The binder covered a mostly helical surface of the siderophore-interacting protein, where the target's N-terminal segment lies beside a later stretch bearing methionines, an exposed tyrosine and several acidic side chains. The binder was a 66-residue minibinder that met this surface with two helices. All structures and outcomes described here were computed, and none was measured.

Target sequence: MIDKETLAMDEKTFKKTEGVLYNYKDLEVEIKAVELAIKELEIDYKGGRGIGYEERTGETYRINRPIEDEIIYKEKYIEKLELEIEKKKILKEKIENAIRILDDRESEIIKLRYFIKPKKSWVAIGMEVKMDKDYCSLICKEQIIPKLANILWNY

Starting binder: QPSITDEEFEAFKARYAEEQKVVYALQDEAQETDDPEERERLHKEISRRSKELFKEIREVRKALAQ

The two are predicted to dock like this:
């Protein structure tokens, strides 16, 4: 159903929504990439612990402080990466939840236009969903995207 | 361009919903016909109605922005 808020959506919000949808398939790969980066850091940390920390006894706190600072920095960096993963996971879930308001035909339009790369033309999409290309483009831009944007950004 | 009242906006919503039903019926008919000329006629009609809807949406959008 079309409403005043849907019609009043500005071009910036429309483009933001398209961008989020277009990059949706990249989220899983990006999450995995950050998870692997954390694993590499954790391996280096454990592997490095035994190498440089023996028998430097007699040293002042001054020498030990550089080692402590390195450990603290690494832990904060891992926390930053973990936060990045959580933000991406939440965005992924928000997109998946928003798509649930679409019927089967609307969902297929979004999949073909935004989730497959390269994106299909409106002619190709219309042929696959058995809908006129001009109407397909109309409802995507004037109904589907605005409905998704409302769910994504107004809650 | 005059602003739009709540009553006028509700009328627009009703027209949009009815036109959408008409377009879906035309698409179903286009899928079922075996005659290529009739199918082309149906697609041309759907396209015309779609373009008219887009124009009306733009006018309503302008009225809401005032």

Each mutant was compared with its parent, the best design up to that point.

The first mutant was D6->Q/F9->Q/I46->Y. Binder D6 had formed a salt bridge with target K4, F9 had rested against target D3, K4 and L7, and I46, on the second helix, had touched target D132. The calculation strongly disfavored the mutant and could not place it reliably. Losing both a charge pair and an aromatic contact may have loosened one end, although the bulky tyrosine could also have been responsible.

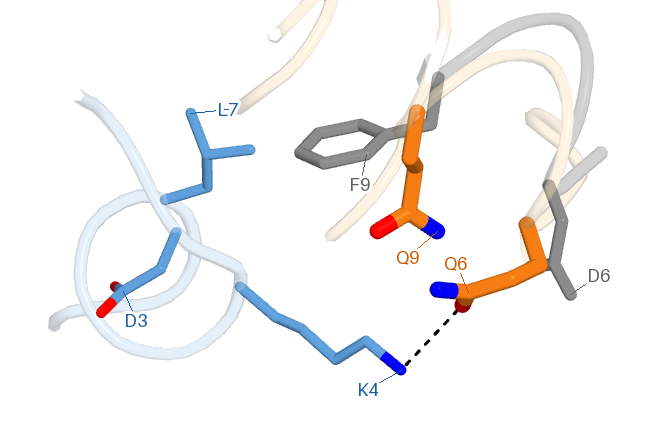
F9->Q and D6->Q are shown with old side chains in gray, new ones in orange, and target D3, K4 and L7 in blue. Throughout, dashed lines are the polar contacts of just the one model drawn; the text counts only contacts that most of the models share.

I46->V shortened the side chain next to target D132 by one carbon. Predicted binding was essentially unchanged, and the parent was kept. Valine still reached D132, suggesting that the extra carbon contributed little.

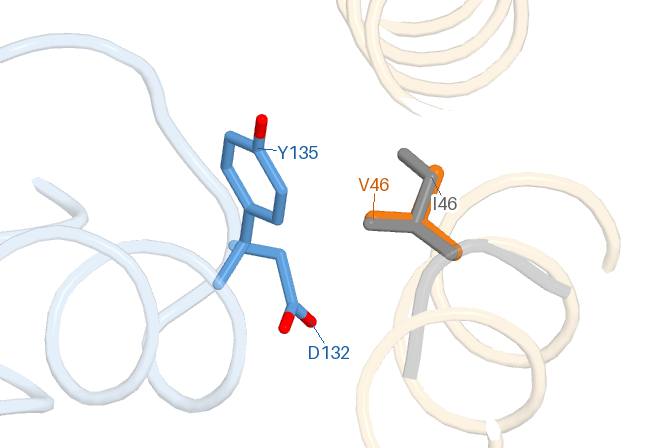
I46->V is shown beside target D132 and Y135.

K13->Q/V23->L altered the first helix, where K13 had touched target M1 and V23 had touched target Y135. The modelled interface improved, and this mutant became the parent. Q13 kept the M1 contact and added a hydrogen bond to the backbone of target I2, while L23 stayed against Y135. Nearby, binder D28 gained a salt bridge with target R105, though binder Q20 and Y24 lost contacts with Y135. Either the new hydrogen bond or leucine's larger nonpolar surface could explain the gain.

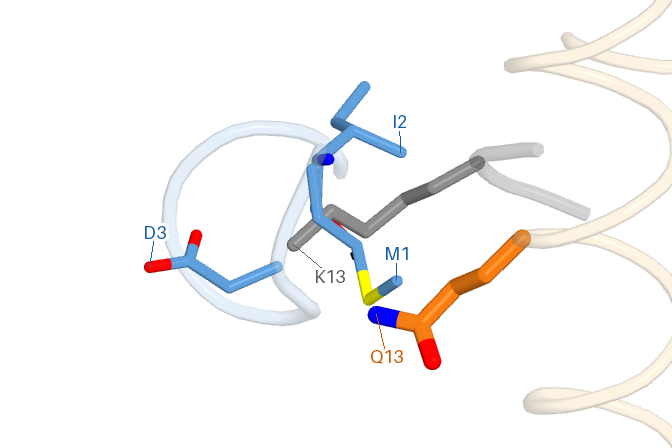
K13->Q is shown with target M1, I2 and D3.

In Y16->L/Q31->Y/S50->H, the replaced tyrosine had lain against target I2, the glutamine had hydrogen-bonded to target R105 and the K130 backbone, and the serine had touched target D134. The result was a large predicted loss, with no dependable binding arrangement. Histidine may have crowded a site suited to a small residue, but the three effects could not be separated.

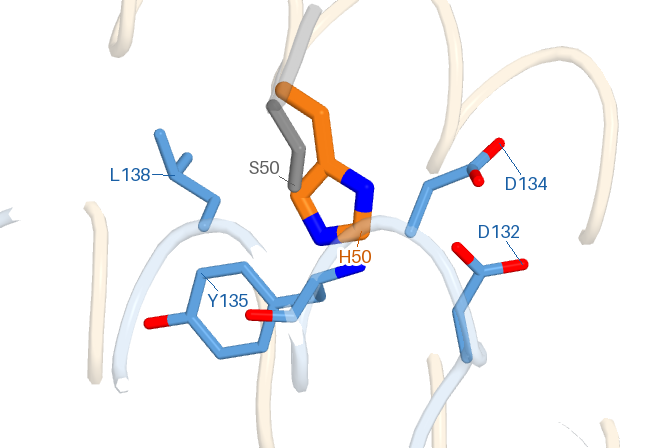
S50->H is shown among target D132, D134, Y135 and L138.

Q31->F exchanged that same glutamine, with its hydrogen bonds to target R105 and K130, for a nonpolar ring. The change was predicted to strengthen binding and was carried forward. F31 lay against target M127, K130 and M131. Elsewhere, binder H43 gained a hydrogen bond to target D132, and binder Q20 recovered its bond to target Y135. Methionines and the hydrocarbon stem of lysine form a greasy patch, which probably suited a ring better than an amide.

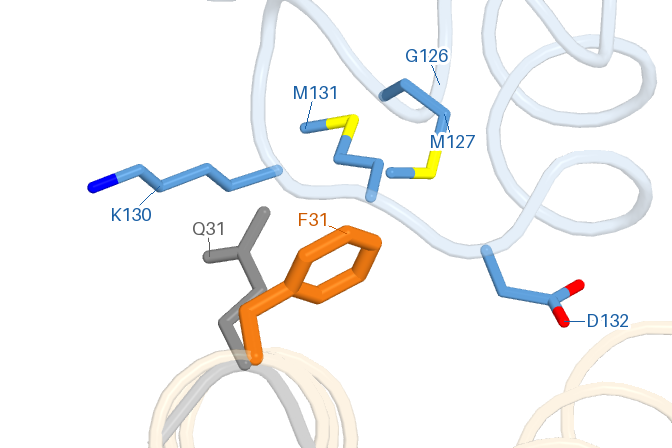
Q31->F is shown near target M127, K130 and M131, with the old binder superimposed on the new pose.

Q27->I/F31->L/L64->K involved both ends of the interface. Binder Q27 had touched target M131 and Y135 and hydrogen-bonded to the D132 backbone, F31 had covered the methionine patch, and L64 had met target K4 and L7. The modelled interface deteriorated sharply, leaving the binder's position uncertain. Isoleucine cannot form a side-chain hydrogen bond, leucine offers less surface than phenylalanine, and lysine would bring positive charge near target K4, so any of them might have contributed.

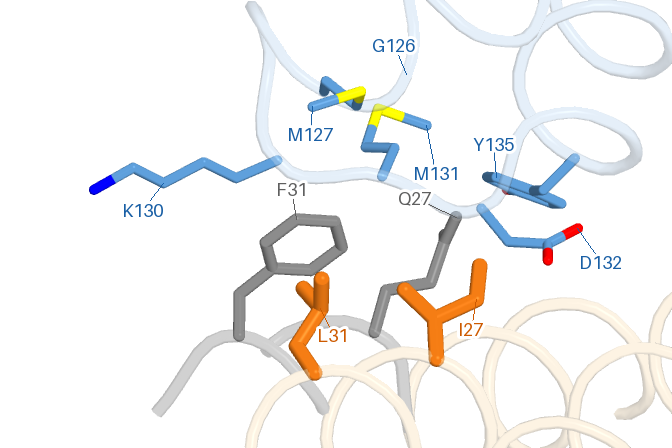
Q27->I and F31->L are shown with target M127, K130, M131, D132 and Y135.

L23->T put a small polar residue where leucine had leaned on target Y135. This was predicted to weaken binding greatly. Threonine still touched Y135, but binder Q27 lost that contact, and binder F54 lost both Y135 and target I139. Leucine may therefore have supported the packing all around the tyrosine, and it also favors a helix more than threonine does.

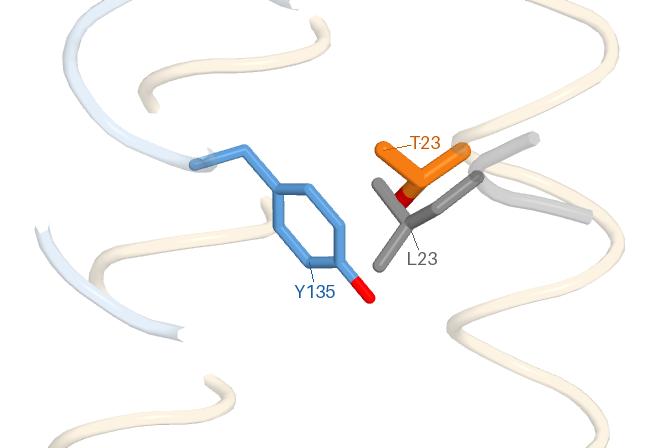
L23->T is shown next to target Y135.

A17->V enlarged a residue of the first helix that had no persistent contact with the target. The calculation showed no real preference, so alanine stayed. Valine made no lasting contact either, which probably explains the indifference.

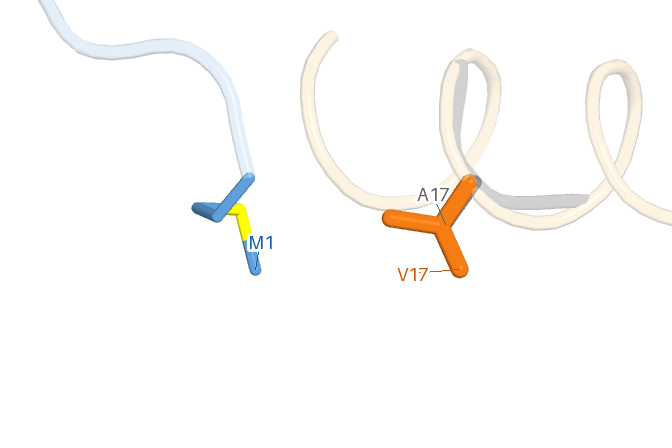
A17->V is shown with target M1.

F9->H/Q13->I/R58->Y replaced the ring against target D3, K4 and L7, the glutamine bonded to the target I2 backbone, and an arginine paired with target E142. A large predicted loss followed. H9 retained K4 and L7, I13 touched only K4, and Y58 found no stable partner. The salt bridge from binder D6 to target K4 also vanished. Giving up these polar links was plausibly costly, though no single change could be blamed.

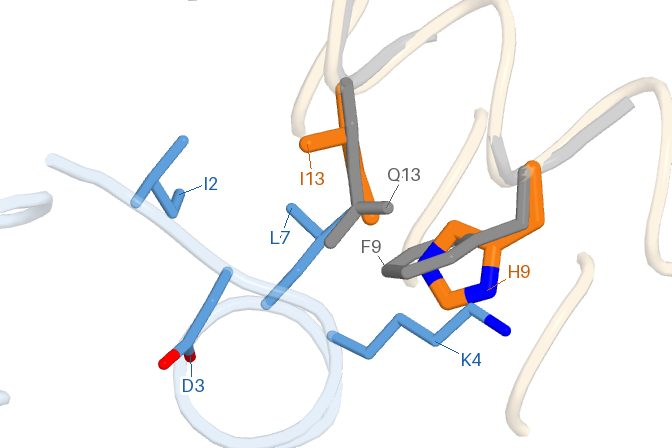
F9->H and Q13->I are shown by target I2, D3, K4 and L7, with the old binder superimposed on the new pose.

H43->Y/R61->L altered the second helix. Binder H43 had hydrogen-bonded to target D132, while R61 had formed a salt bridge with target E142 and a hydrogen bond to the L7 backbone. The pair was heavily disfavored by the calculation, which found no trustworthy placement. Arginine had linked the two target segments in a way leucine cannot, a likely cost, although the larger ring at position 43 may also have mattered.

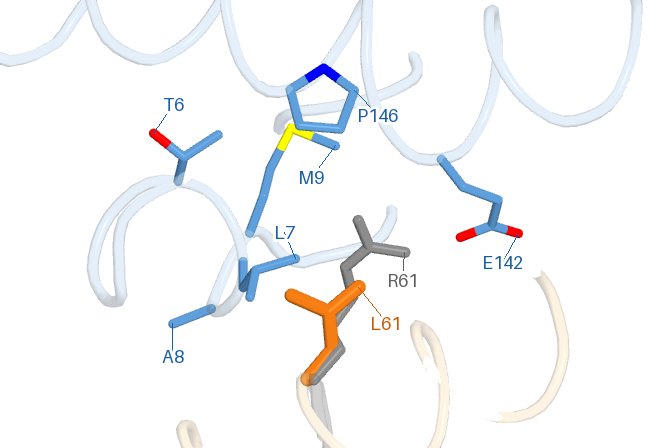
R61->L is shown near target L7, M9 and E142, with the mutant superimposed on the parent's pose.

In Q27->N/K44->R/S50->A, the glutamine had contacted target M131, Y135 and the D132 backbone, the lysine had lacked a regular partner, and the serine had touched target Y135. The combination was predicted to boost binding and became the parent. N27 hydrogen-bonded to the backbones of both target K130 and D132 while still touching M131. A50 lay against Y135, now joined by binder I46, and R44 remained free of the target. The shorter amide may have fitted the target loop better, and alanine suits both a helix and an aromatic neighbor, but neither was tested alone.

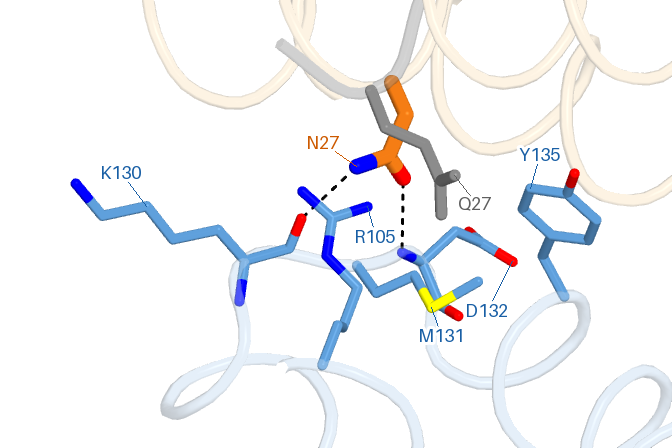
Q27->N is shown with target R105, K130, M131, D132 and Y135.

S47->G removed a side chain that had touched and hydrogen-bonded to target D134. The modelled interface deteriorated, so serine was retained. Glycine only grazed target D132. Loss of the bond between hydroxyl and carboxylate was the likely cause, perhaps compounded by glycine's tendency to loosen a helix.

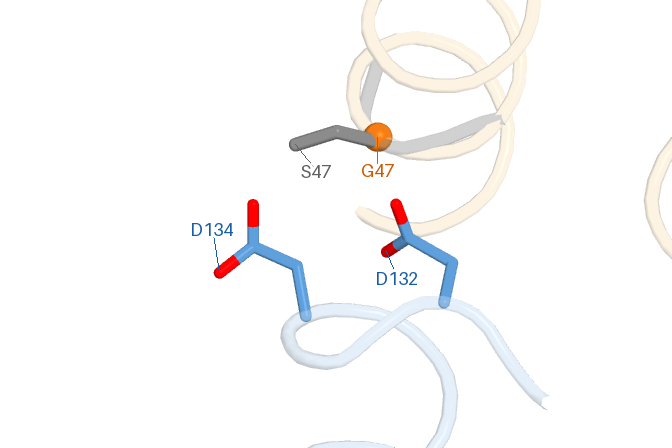
S47->G is shown beside target D132 and D134.

Q13->Y/L23->F introduced rings where glutamine had met target M1 and the I2 backbone, and where leucine had met target Y135. Together they were predicted to diminish binding. Both kept those contacts, and Y13 also rested against I2. However, binder F9 lost target D3, and binder Q20 and I46 lost their interactions with Y135. The added bulk at either site may have displaced its neighbors.

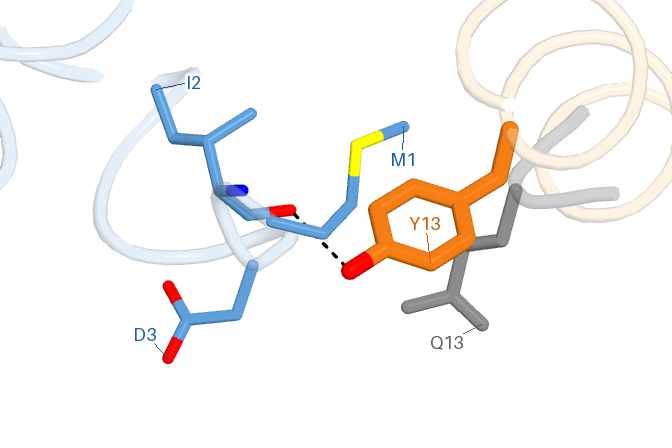
Q13->Y is shown with target M1, I2 and D3.

L64->I moved the branch point of a side chain lying against target K4 and L7. There was no clear predicted gain or loss, and the parent stood. Isoleucine kept both partners while contacts elsewhere came and went, suggesting that either aliphatic shape could serve.

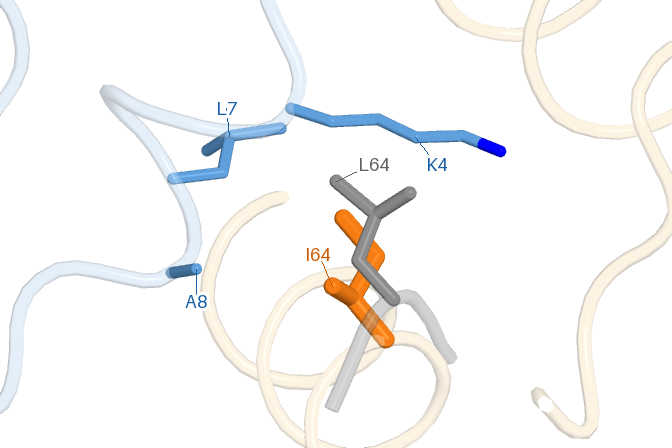
L64->I is shown near target K4, L7 and A8.

Q1->S/E40->A/E56->D changed the binder's first residue and two on its second helix, none in sustained contact with the target. The modelled interface was about as good as before, and the changes were not adopted. The replacements also stayed clear of the target, presumably the reason they mattered so little.

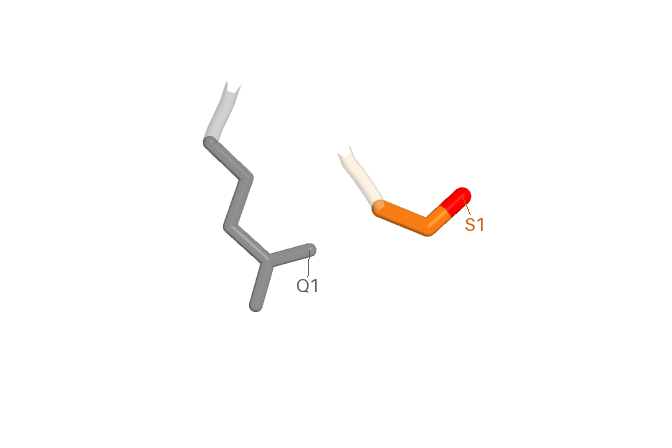
Q1->S is shown with the old binder superimposed on the new pose and no target residue close enough to draw.

E56->D/A65->L altered two residues of the second helix that had not engaged the target. Predicted binding remained about level, and the parent was kept. D56 found no partner, whereas binder L65 and L64 reached target A8 and binder R61 lost its packing against target L7. The added contact at the rim was perhaps too minor to count, or was offset by that loss.

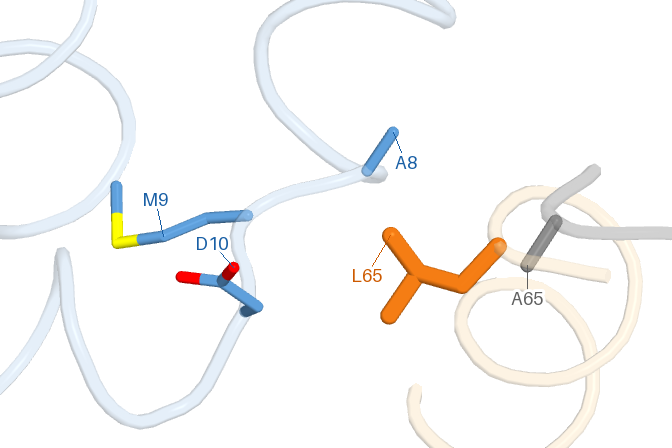
A65->L is shown with target A8, M9 and D10.

The best design overall carried K13->Q/V23->L/Q27->N/Q31->F/K44->R/S50->A. The calculation strongly favored it over the starting binder and modelled its interface with confidence.

Final binder: QPSITDEEFEAFQARYAEEQKVLYALNDEAFETDDPEERERLHREISRRAKELFKEIREVRKALAQ

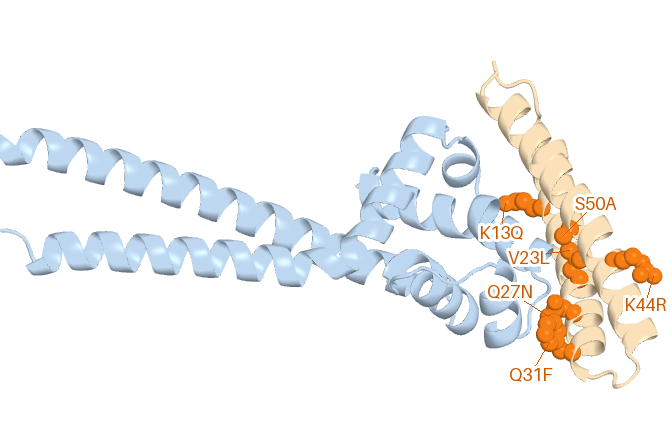
The whole final complex is shown with the target in pale blue, the binder in pale orange, and side chains that differ from the start as orange spheres.

The predictions favored a binder that surrounded target Y135 with nonpolar side chains of modest size: leucine at 23, isoleucine or valine at 46 and alanine at 50, flanked by the rings of binder Y24 and F54. They also favored phenylalanine at 31 over the target's methionines and serine at 47 facing target D134. Glutamine at 13 and asparagine at 27 supplied amides for the target's loop backbones, although these, like A50, were favored only in combination with other changes. The preferred model kept binder F9, Y16 and an aliphatic residue at 64 against the target's N-terminal segment, with binder D6 paired to target K4 and binder R58 and R61 to target E142.

The clearest things to avoid, by prediction, were threonine at 23 and glycine at 47. Combinations that removed salt bridges or put larger rings around target Y135 were also disfavored, and changes away from the interface or at its rim offered no clear predicted gain.